# Reading a nanobody interface with an aphid Sm-like protein

The starting design is a 125-residue nanobody that lays its CDR3 along a strand of the target, with CDR2 covering a neighbouring, largely hydrophobic patch. The target is a Gem-associated protein 6 Sm-like domain-containing protein from Aphididae. All structures and binding outcomes here are computed predictions, and none comes from an experiment.

Target sequence: MKGTCIVNSMNASSLMEFVDKTVLVRTKQQYESKGVVHTIDPVTKSVVLLNNGRFEIISGINIVSVHVEDS

Starting design: QVQLVESGGGSVQAGGSLRLSCAASGNISSFLALGWFRQGPGKEREGVASILIRFGTTYYTDSVKGRFTISQDNAKNTIYLQMNSLKPEDTAMYFCAGQQDLRVRVDDPDFYDYWGRGTQVTVSS

In silico complex, binder last:
Amino acid sequence: MKGTCIVNSMNASSLMEFVDKTVLVRTKQQYESKGVVHTIDPVTKSVVLLNNGRFEIISGINIVSVHVEDS
Amino acid sequence: QVQLVESGGGSVQAGGSLRLSCAASGNISSFLALGWFRQGPGKEREGVASILIRFGTTYYTDSVKGRFTISQDNAKNTIYLQMNSLKPEDTAMYFCAGQQDLRVRVDDPDFYDYWGRGTQVTVSS
Repeated sequence: MKGTCIVNSMNASSLMEFVDKTVLVRTKQQYESKGVVHTIDPVTKSVVLLNNGRFEIISGINIVSVHVEDS
Repeated sequence: QVQLVESGGGSVQAGGSLRLSCAASGNISSFLALGWFRQGPGKEREGVASILIRFGTTYYTDSVKGRFTISQDNAKNTIYLQMNSLKPEDTAMYFCAGQQDLRVRVDDPDFYDYWGRGTQVTVSS
């Protein structure tokens, strides 16, 4: 999966395609978080990123978009 | 507003074990993350272990991996820190912390809005 996605409309199997991808997550506060997707909650759409051995979780209602970077 | 209350601190000899508890006054499933931070004398507060409540995913700082285990009991609205093979370097005030919304970096205390008062752990050589 490449490019920008609106995760709130995706089903569980489509969400699992993000796992292990490097993404850029944009939030409603216009903050950007980058990392490898560790997992996504299919109910809340909250995203767990791994960056330099550190987890970051971003609440699904706070997410504007997810951009998949192909590398 | 949810309150966090730590217990289980105390003094122990090196190589010993302690179990810390953090009881929440509300449903812990409302948290993105709950975790443990510690602050030793003259040091900055550092992340020790955390759990992503809805996922069960755990994080540990390198110095405690293999020795400490974080767990959750949703029925009791409590998280635990099992601390084995304790070292004098583990001596610190241990704080339970939580964050309910927006985002959290699990090892960064600035992302946590909910804090307990702390419980002292002292490890003698």

Numbering is sequential along each chain, not by an antibody scheme. Residues belong to the binder unless marked as the target's.

In CDR3, Leu102, Val104 and Val106 form backbone hydrogen bonds with target Ser59, Ile57 and Phe55, respectively. Arg103 forms a salt bridge with target Glu56, as Asp107 does with target Arg54. In CDR2, the binder's own Phe55 rests on the patch around target Val48, and its own Arg54 pairs with target Asp41. Each variant is made from, and compared with, the best design so far, called the incumbent.

## 1. Positions 32, 54 and 57

Assume Leu32Val, Arg54Ala and Thr57Glu are introduced. Is binding predicted to drop?

Prediction: Yes, sharply. No reliable pose emerges, so only the old contacts offer clues. Leu32 in CDR1 lies against target Ile57 and Ser59, Arg54 pairs with target Asp41, and Thr57 meets target Phe55. Shortening a hydrophobic side chain, removing a salt bridge and placing an acid beside a ring may all contribute.

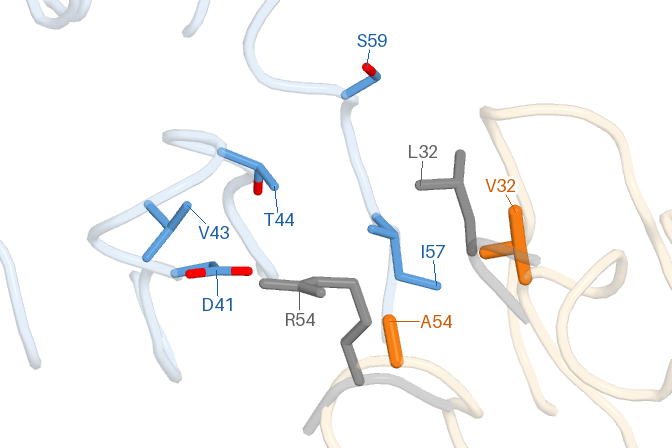
Leu32Val and Arg54Ala near target Asp41, Ile57 and Ser59, with old side chains gray, new ones orange and target residues blue. Throughout, dashed lines are the polar contacts of just the one model drawn; the text follows the consensus of the predictions, so the two can differ.

## 2. Positions 57, 99, 104 and 105

Is binding enhanced by the Thr57Leu, Gln99Thr, Val104Ala and Arg105Ile variant?

Prediction: Yes, enhanced, and it becomes the incumbent. Leu57 reaches target His38 as well as target Phe55. Ile105 keeps contact with target Glu56 and adds target Arg54, possibly because like charges no longer repel. Ala104 keeps the backbone bond to target Ile57 but gives up packing there, while position 99 stays off the interface. No single change can take the credit.

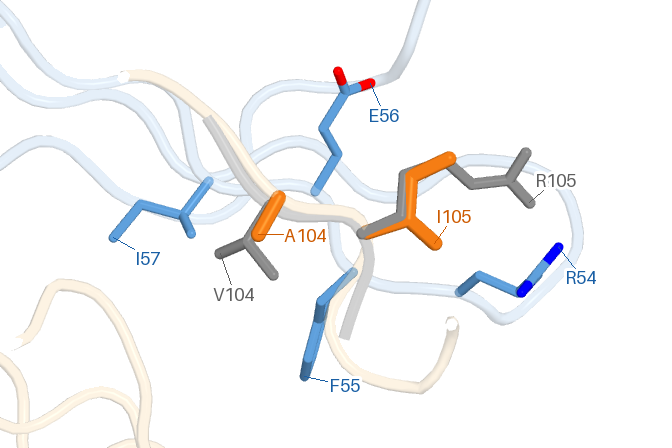
Arg105Ile and Val104Ala beside target Arg54, Phe55, Glu56 and Ile57.

## 3. Position 101

Would you keep the Asp101Gly variant or drop it?

Prediction: Keep it; modelled binding improves, making this the incumbent. In CDR3, Asp101 only grazes target Gln29, and glycine only grazes target Ser59. Leu102 also leaves target Gln29. These contacts do not explain the gain, but glycine's flexibility may help the loop settle.

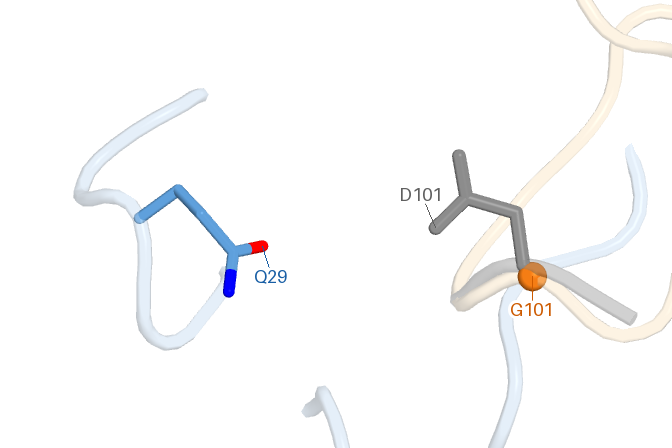
Asp101Gly near target Gln29.

## 4. Positions 57, 103 and 105

What verdict describes the binding consequence of Leu57Thr, Arg103Asn and Ile105Glu?

Prediction: Decline. It is large, and leaves no dependable pose. In the incumbent, Leu57 touches target His38 and Phe55, while Arg103 lies on target Tyr31 and Ile58 and pairs with target Glu56. Asparagine cannot form that salt bridge, and Glu105 could repel the same target acid.

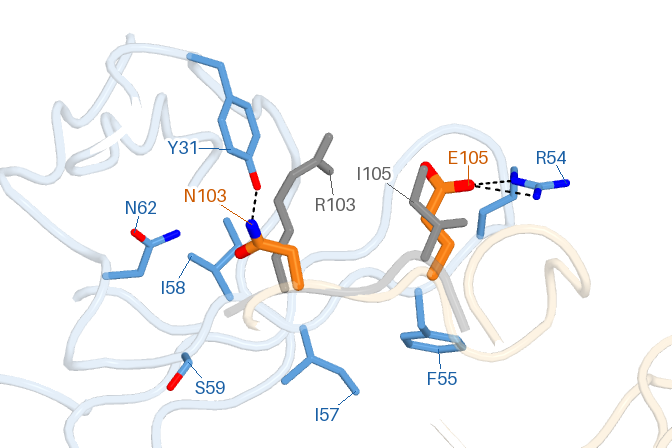
Arg103Asn and Ile105Glu with target Tyr31, Arg54 and Ile58.

## 5. Positions 101, 102 and 107

Is the Gly101Pro, Leu102Val and Asp107Glu variant a gain, a loss or neutral for binding?

Prediction: Loss, by a wide margin. Val102 keeps the backbone bond to target Ser59 but trades target Ile61 for target Thr27 and Gln29, and loses a hydrogen bond to target Asn62. Glu107 preserves the salt bridge to target Arg54. Pro101 makes as little contact as glycine, though its rigidity may contribute to the loss.

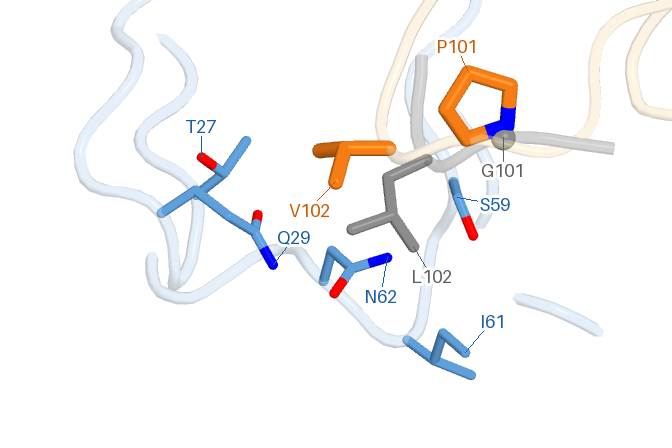
Leu102Val and Gly101Pro among target Thr27, Gln29, Ser59, Ile61 and Asn62.

## 6. Position 55

Assume Phe55Met is introduced in the binder. Is binding predicted to drop?

Prediction: No, it stays about level, and the incumbent stands. The ring spans target Thr39, Ile40, Asp41, Ser46, Val48 and Ile57, whereas methionine reaches only target Asp41 and Val48. Binder Arg54 loses its salt bridge, but Asp108 gains one with target Arg54, which may compensate.

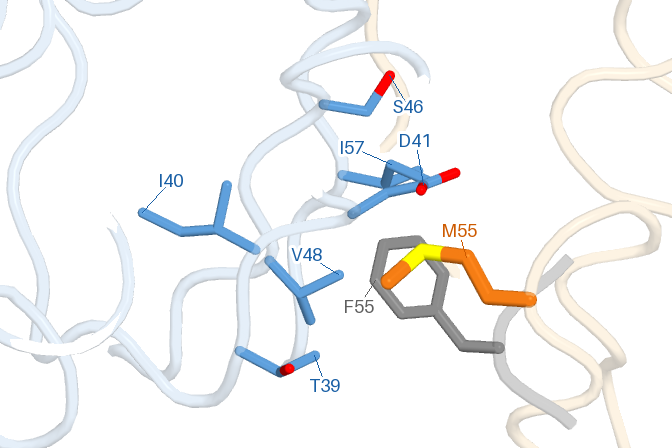
Phe55Met against target Thr39, Ile40, Asp41, Ser46, Val48 and Ile57.

## 7. Positions 103, 105, 106 and 107

Is binding enhanced by Arg103Lys, Ile105Tyr, Val106Ile and Asp107Tyr together?

Prediction: No, greatly diminished, and the binder cannot be placed with confidence. Tyr107 cannot replace the salt bridge to target Arg54, and lysine lacks arginine's flat head for lying on target Tyr31. Extra bulk at 105 and 106 might also disturb pairing with the target strand.

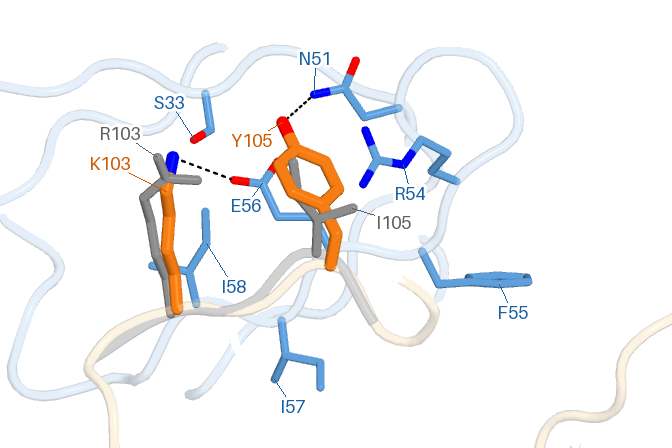
Arg103Lys and Ile105Tyr beside the target strand from Arg54 to Ile58.

## 8. Position 58

Would you keep the Thr58Glu variant or drop it?

Prediction: Either way; expected binding hardly shifts, so the incumbent remains. Both side chains merely brush target Phe55, suggesting that this CDR2 position is peripheral enough to accept a charge.

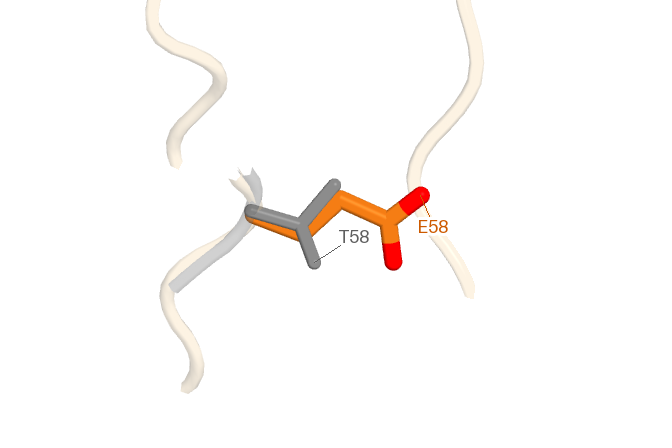
Thr58Glu, with no target residue close enough to draw.

## 9. Position 102

What is the binding consequence of Leu102Ile?

Prediction: Negligible. The incumbent keeps leucine. Isoleucine holds the backbone bond to target Ser59 and contact with target Asn62, exchanging target Ile61 for target Thr27, Gln29 and Tyr31. The new packing apparently offsets the old.

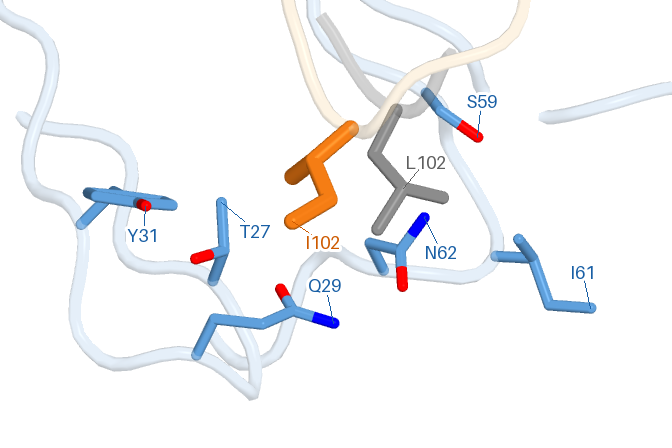
Leu102Ile among target Thr27, Gln29, Tyr31, Ile61 and Asn62.

## 10. Positions 52, 57, 101 and 102

How would you label Leu52Phe, Leu57Tyr, Gly101Glu and Leu102Arg together: gain, loss or neutral?

Prediction: Loss. Phe52 retains contact with target Val48 and Ile57, and Tyr57 gains a hydrogen bond to target His38 while leaving target Phe55. Arg102 abandons target Ile61, Glu101 finds no steady partner, and binder Arg54 loses its salt bridge. Poorer hydrophobic packing or the missing glycine may outweigh the new bond.

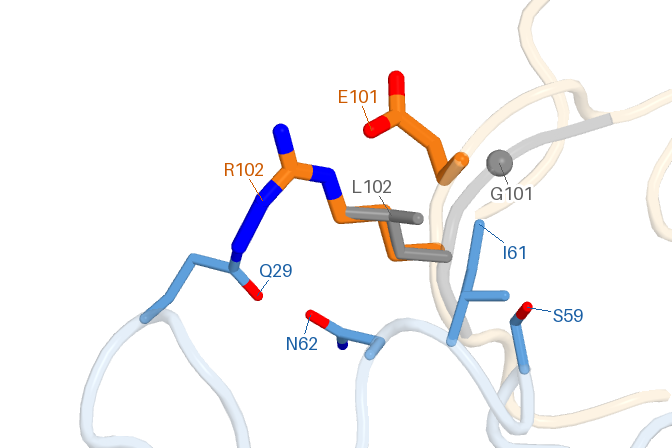
Leu102Arg and Gly101Glu near target Gln29, Ser59, Ile61 and Asn62.

## 11. Position 101

Assume Gly101Ser is introduced. Is binding predicted to drop?

Prediction: Yes, it drops. Only a faint touch on target Ser59 disappears, which explains little. Since aspartate also fares worse than glycine here, the loop may prefer a backbone shape that glycine adopts most easily.

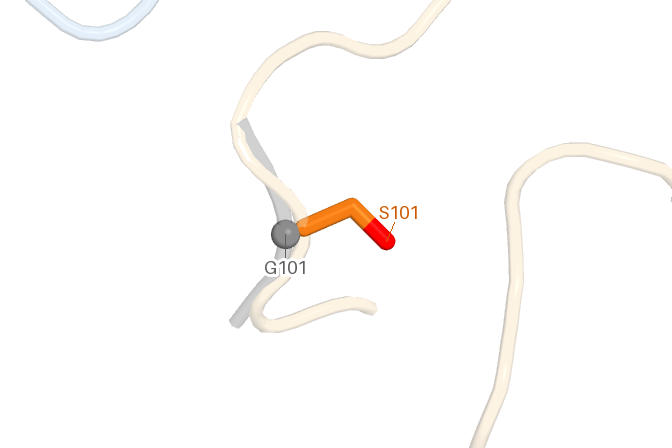
Gly101Ser, with no target residue near enough to show.

## 12. Positions 52, 101, 104 and 107

Is binding enhanced by the Leu52Phe, Gly101Ser, Ala104Val and Asp107Gln variant?

Prediction: No, severely diminished. Val104 regains packing on target Ile57, but Gln107 forfeits the salt bridge to target Arg54. Phe52 loses target Val48, and binder Phe55 loses target Ile40 and Ile57. These losses probably add to the cost that Ser101 carries alone.

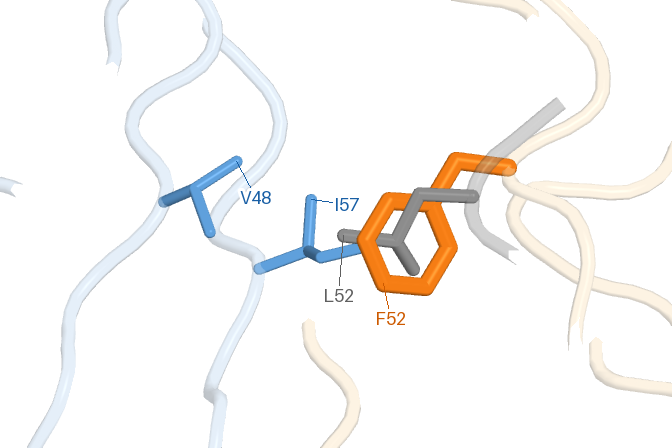
Leu52Phe beside target Val48 and Ile57.

## 13. Positions 56, 58 and 59

Would you keep or drop the Gly56Arg, Thr58Pro and Tyr59Phe variant?

Prediction: Keep it; computed binding improves, and it becomes the incumbent. Phe59 rests on target Phe55 as tyrosine does, neither Arg56 nor Pro58 steadily touches the target, and Leu57 loses its packing. The contacts do not account for the gain, although proline might stabilize a useful CDR2 shape.

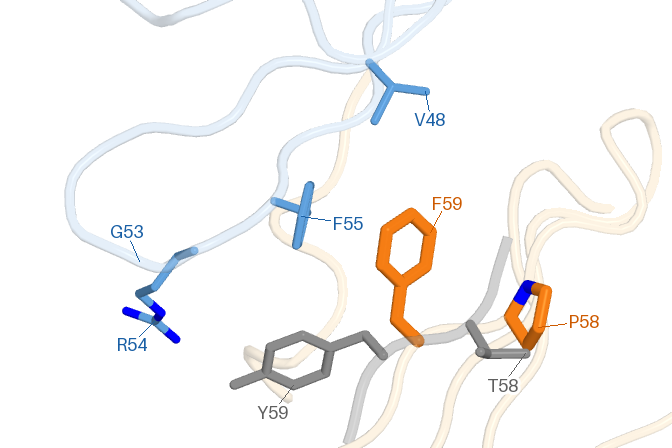
Tyr59Phe and Thr58Pro with target Val48, Arg54 and Phe55.

## 14. Positions 57, 102, 106 and 107

Which word sums up the binding consequence of Leu57Tyr, Leu102Arg, Val106Asp and Asp107Leu?

Prediction: Decline. It is steep, with no trustworthy pose. Leu57 has little contact to lose, but Leu102 covers target Ile61 and Val106 covers target Phe55. Putting charges at both hydrophobic sites, while removing the acid that pairs with target Arg54, plausibly mismatches CDR3 to its surface.

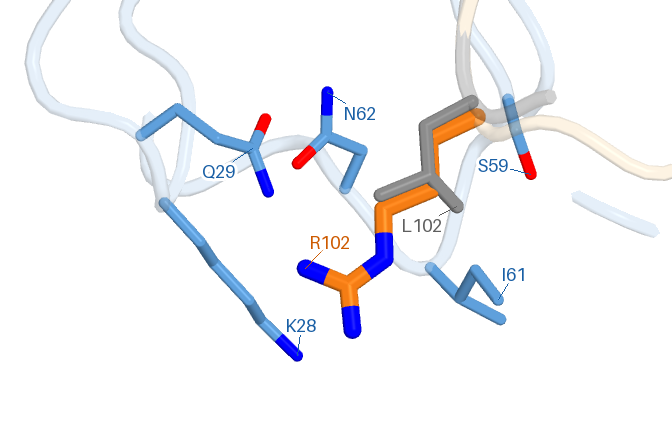
Leu102Arg near target Gln29, Ser59, Ile61 and Asn62.

## 15. Positions 57, 59, 104 and 105

Do Leu57Thr, Phe59Tyr, Ala104Pro and Ile105Arg amount to a gain, a loss or a neutral result?

Prediction: Loss, a heavy one, and the pose is uncertain. The changes at 57, 59 and 105 restore starting residues. Proline is a natural suspect because it lacks the amide hydrogen used in strand pairing, and Ala104 pairs with target Ile57. This variant does not isolate it, however.

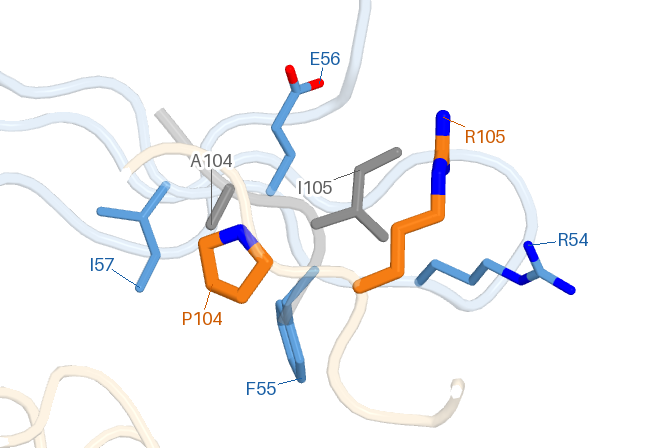
Ile105Arg and Ala104Pro along target Arg54, Phe55, Glu56 and Ile57.

## 16. Position 59

Assume Phe59Tyr is introduced alone. Is binding predicted to drop?

Prediction: No, it stays roughly level, and the incumbent is retained. Either ring lies on target Phe55, and tyrosine picks up target Arg54 as Ile105 releases it. The hydroxyl seems unimportant, which points to Arg56, Pro58 or both as the source of variant 13's gain.

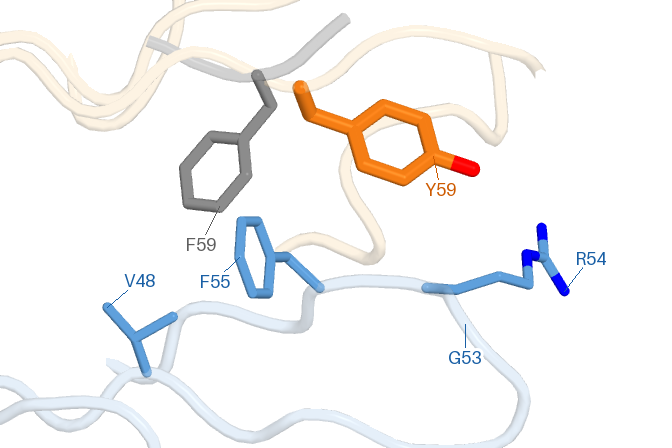
Phe59Tyr with target Val48, Arg54 and Phe55.

## The resulting design and its lessons

Variant 13 is the best overall and is predicted to bind far better than the start, with a confidently modelled interface. It carries Gly56Arg, Thr57Leu, Thr58Pro, Tyr59Phe, Gln99Thr, Asp101Gly, Val104Ala and Arg105Ile.

Final design: QVQLVESGGGSVQAGGSLRLSCAASGNISSFLALGWFRQGPGKEREGVASILIRFRLPFYTDSVKGRFTISQDNAKNTIYLQMNSLKPEDTAMYFCAGTQGLRAIVDDPDFYDYWGRGTQVTVSS

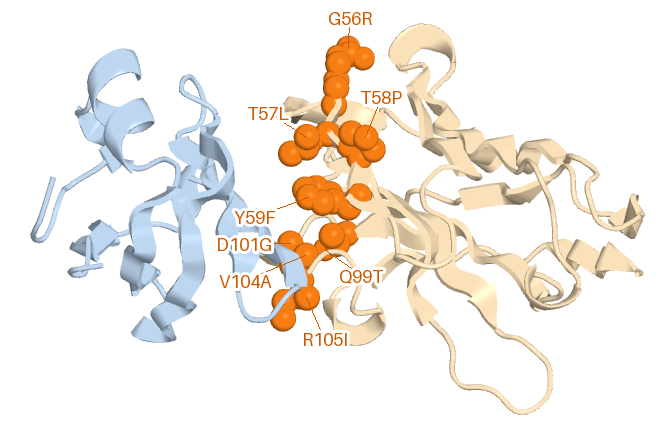
The whole final complex, with the target pale blue, the binder pale orange and side chains that differ from the start as orange spheres.

The predictions favor a CDR3 whose backbone pairs with the target at binder positions 102, 104 and 106, preceded by glycine at 101. Its nonpolar side chains are leucine or isoleucine at 102, alanine at 104, isoleucine at 105 and valine at 106. Complementary charges flank them: Arg103 for target Glu56, and Asp107 and Asp108 for target Arg54.

Nearby, they favor hydrophobic cover: Leu32 and Leu52 on target Ile57, phenylalanine or methionine at 55 over target Val48, and either phenylalanine or tyrosine at 59 on target Phe55. Binder Arg54 adds a salt bridge to target Asp41.

The clearest single change to avoid is replacing Gly101. Combined variants also argue, less directly, against proline at 104, charges at 102 or 106, an acid at 105, and removing the charges at 103 and 107.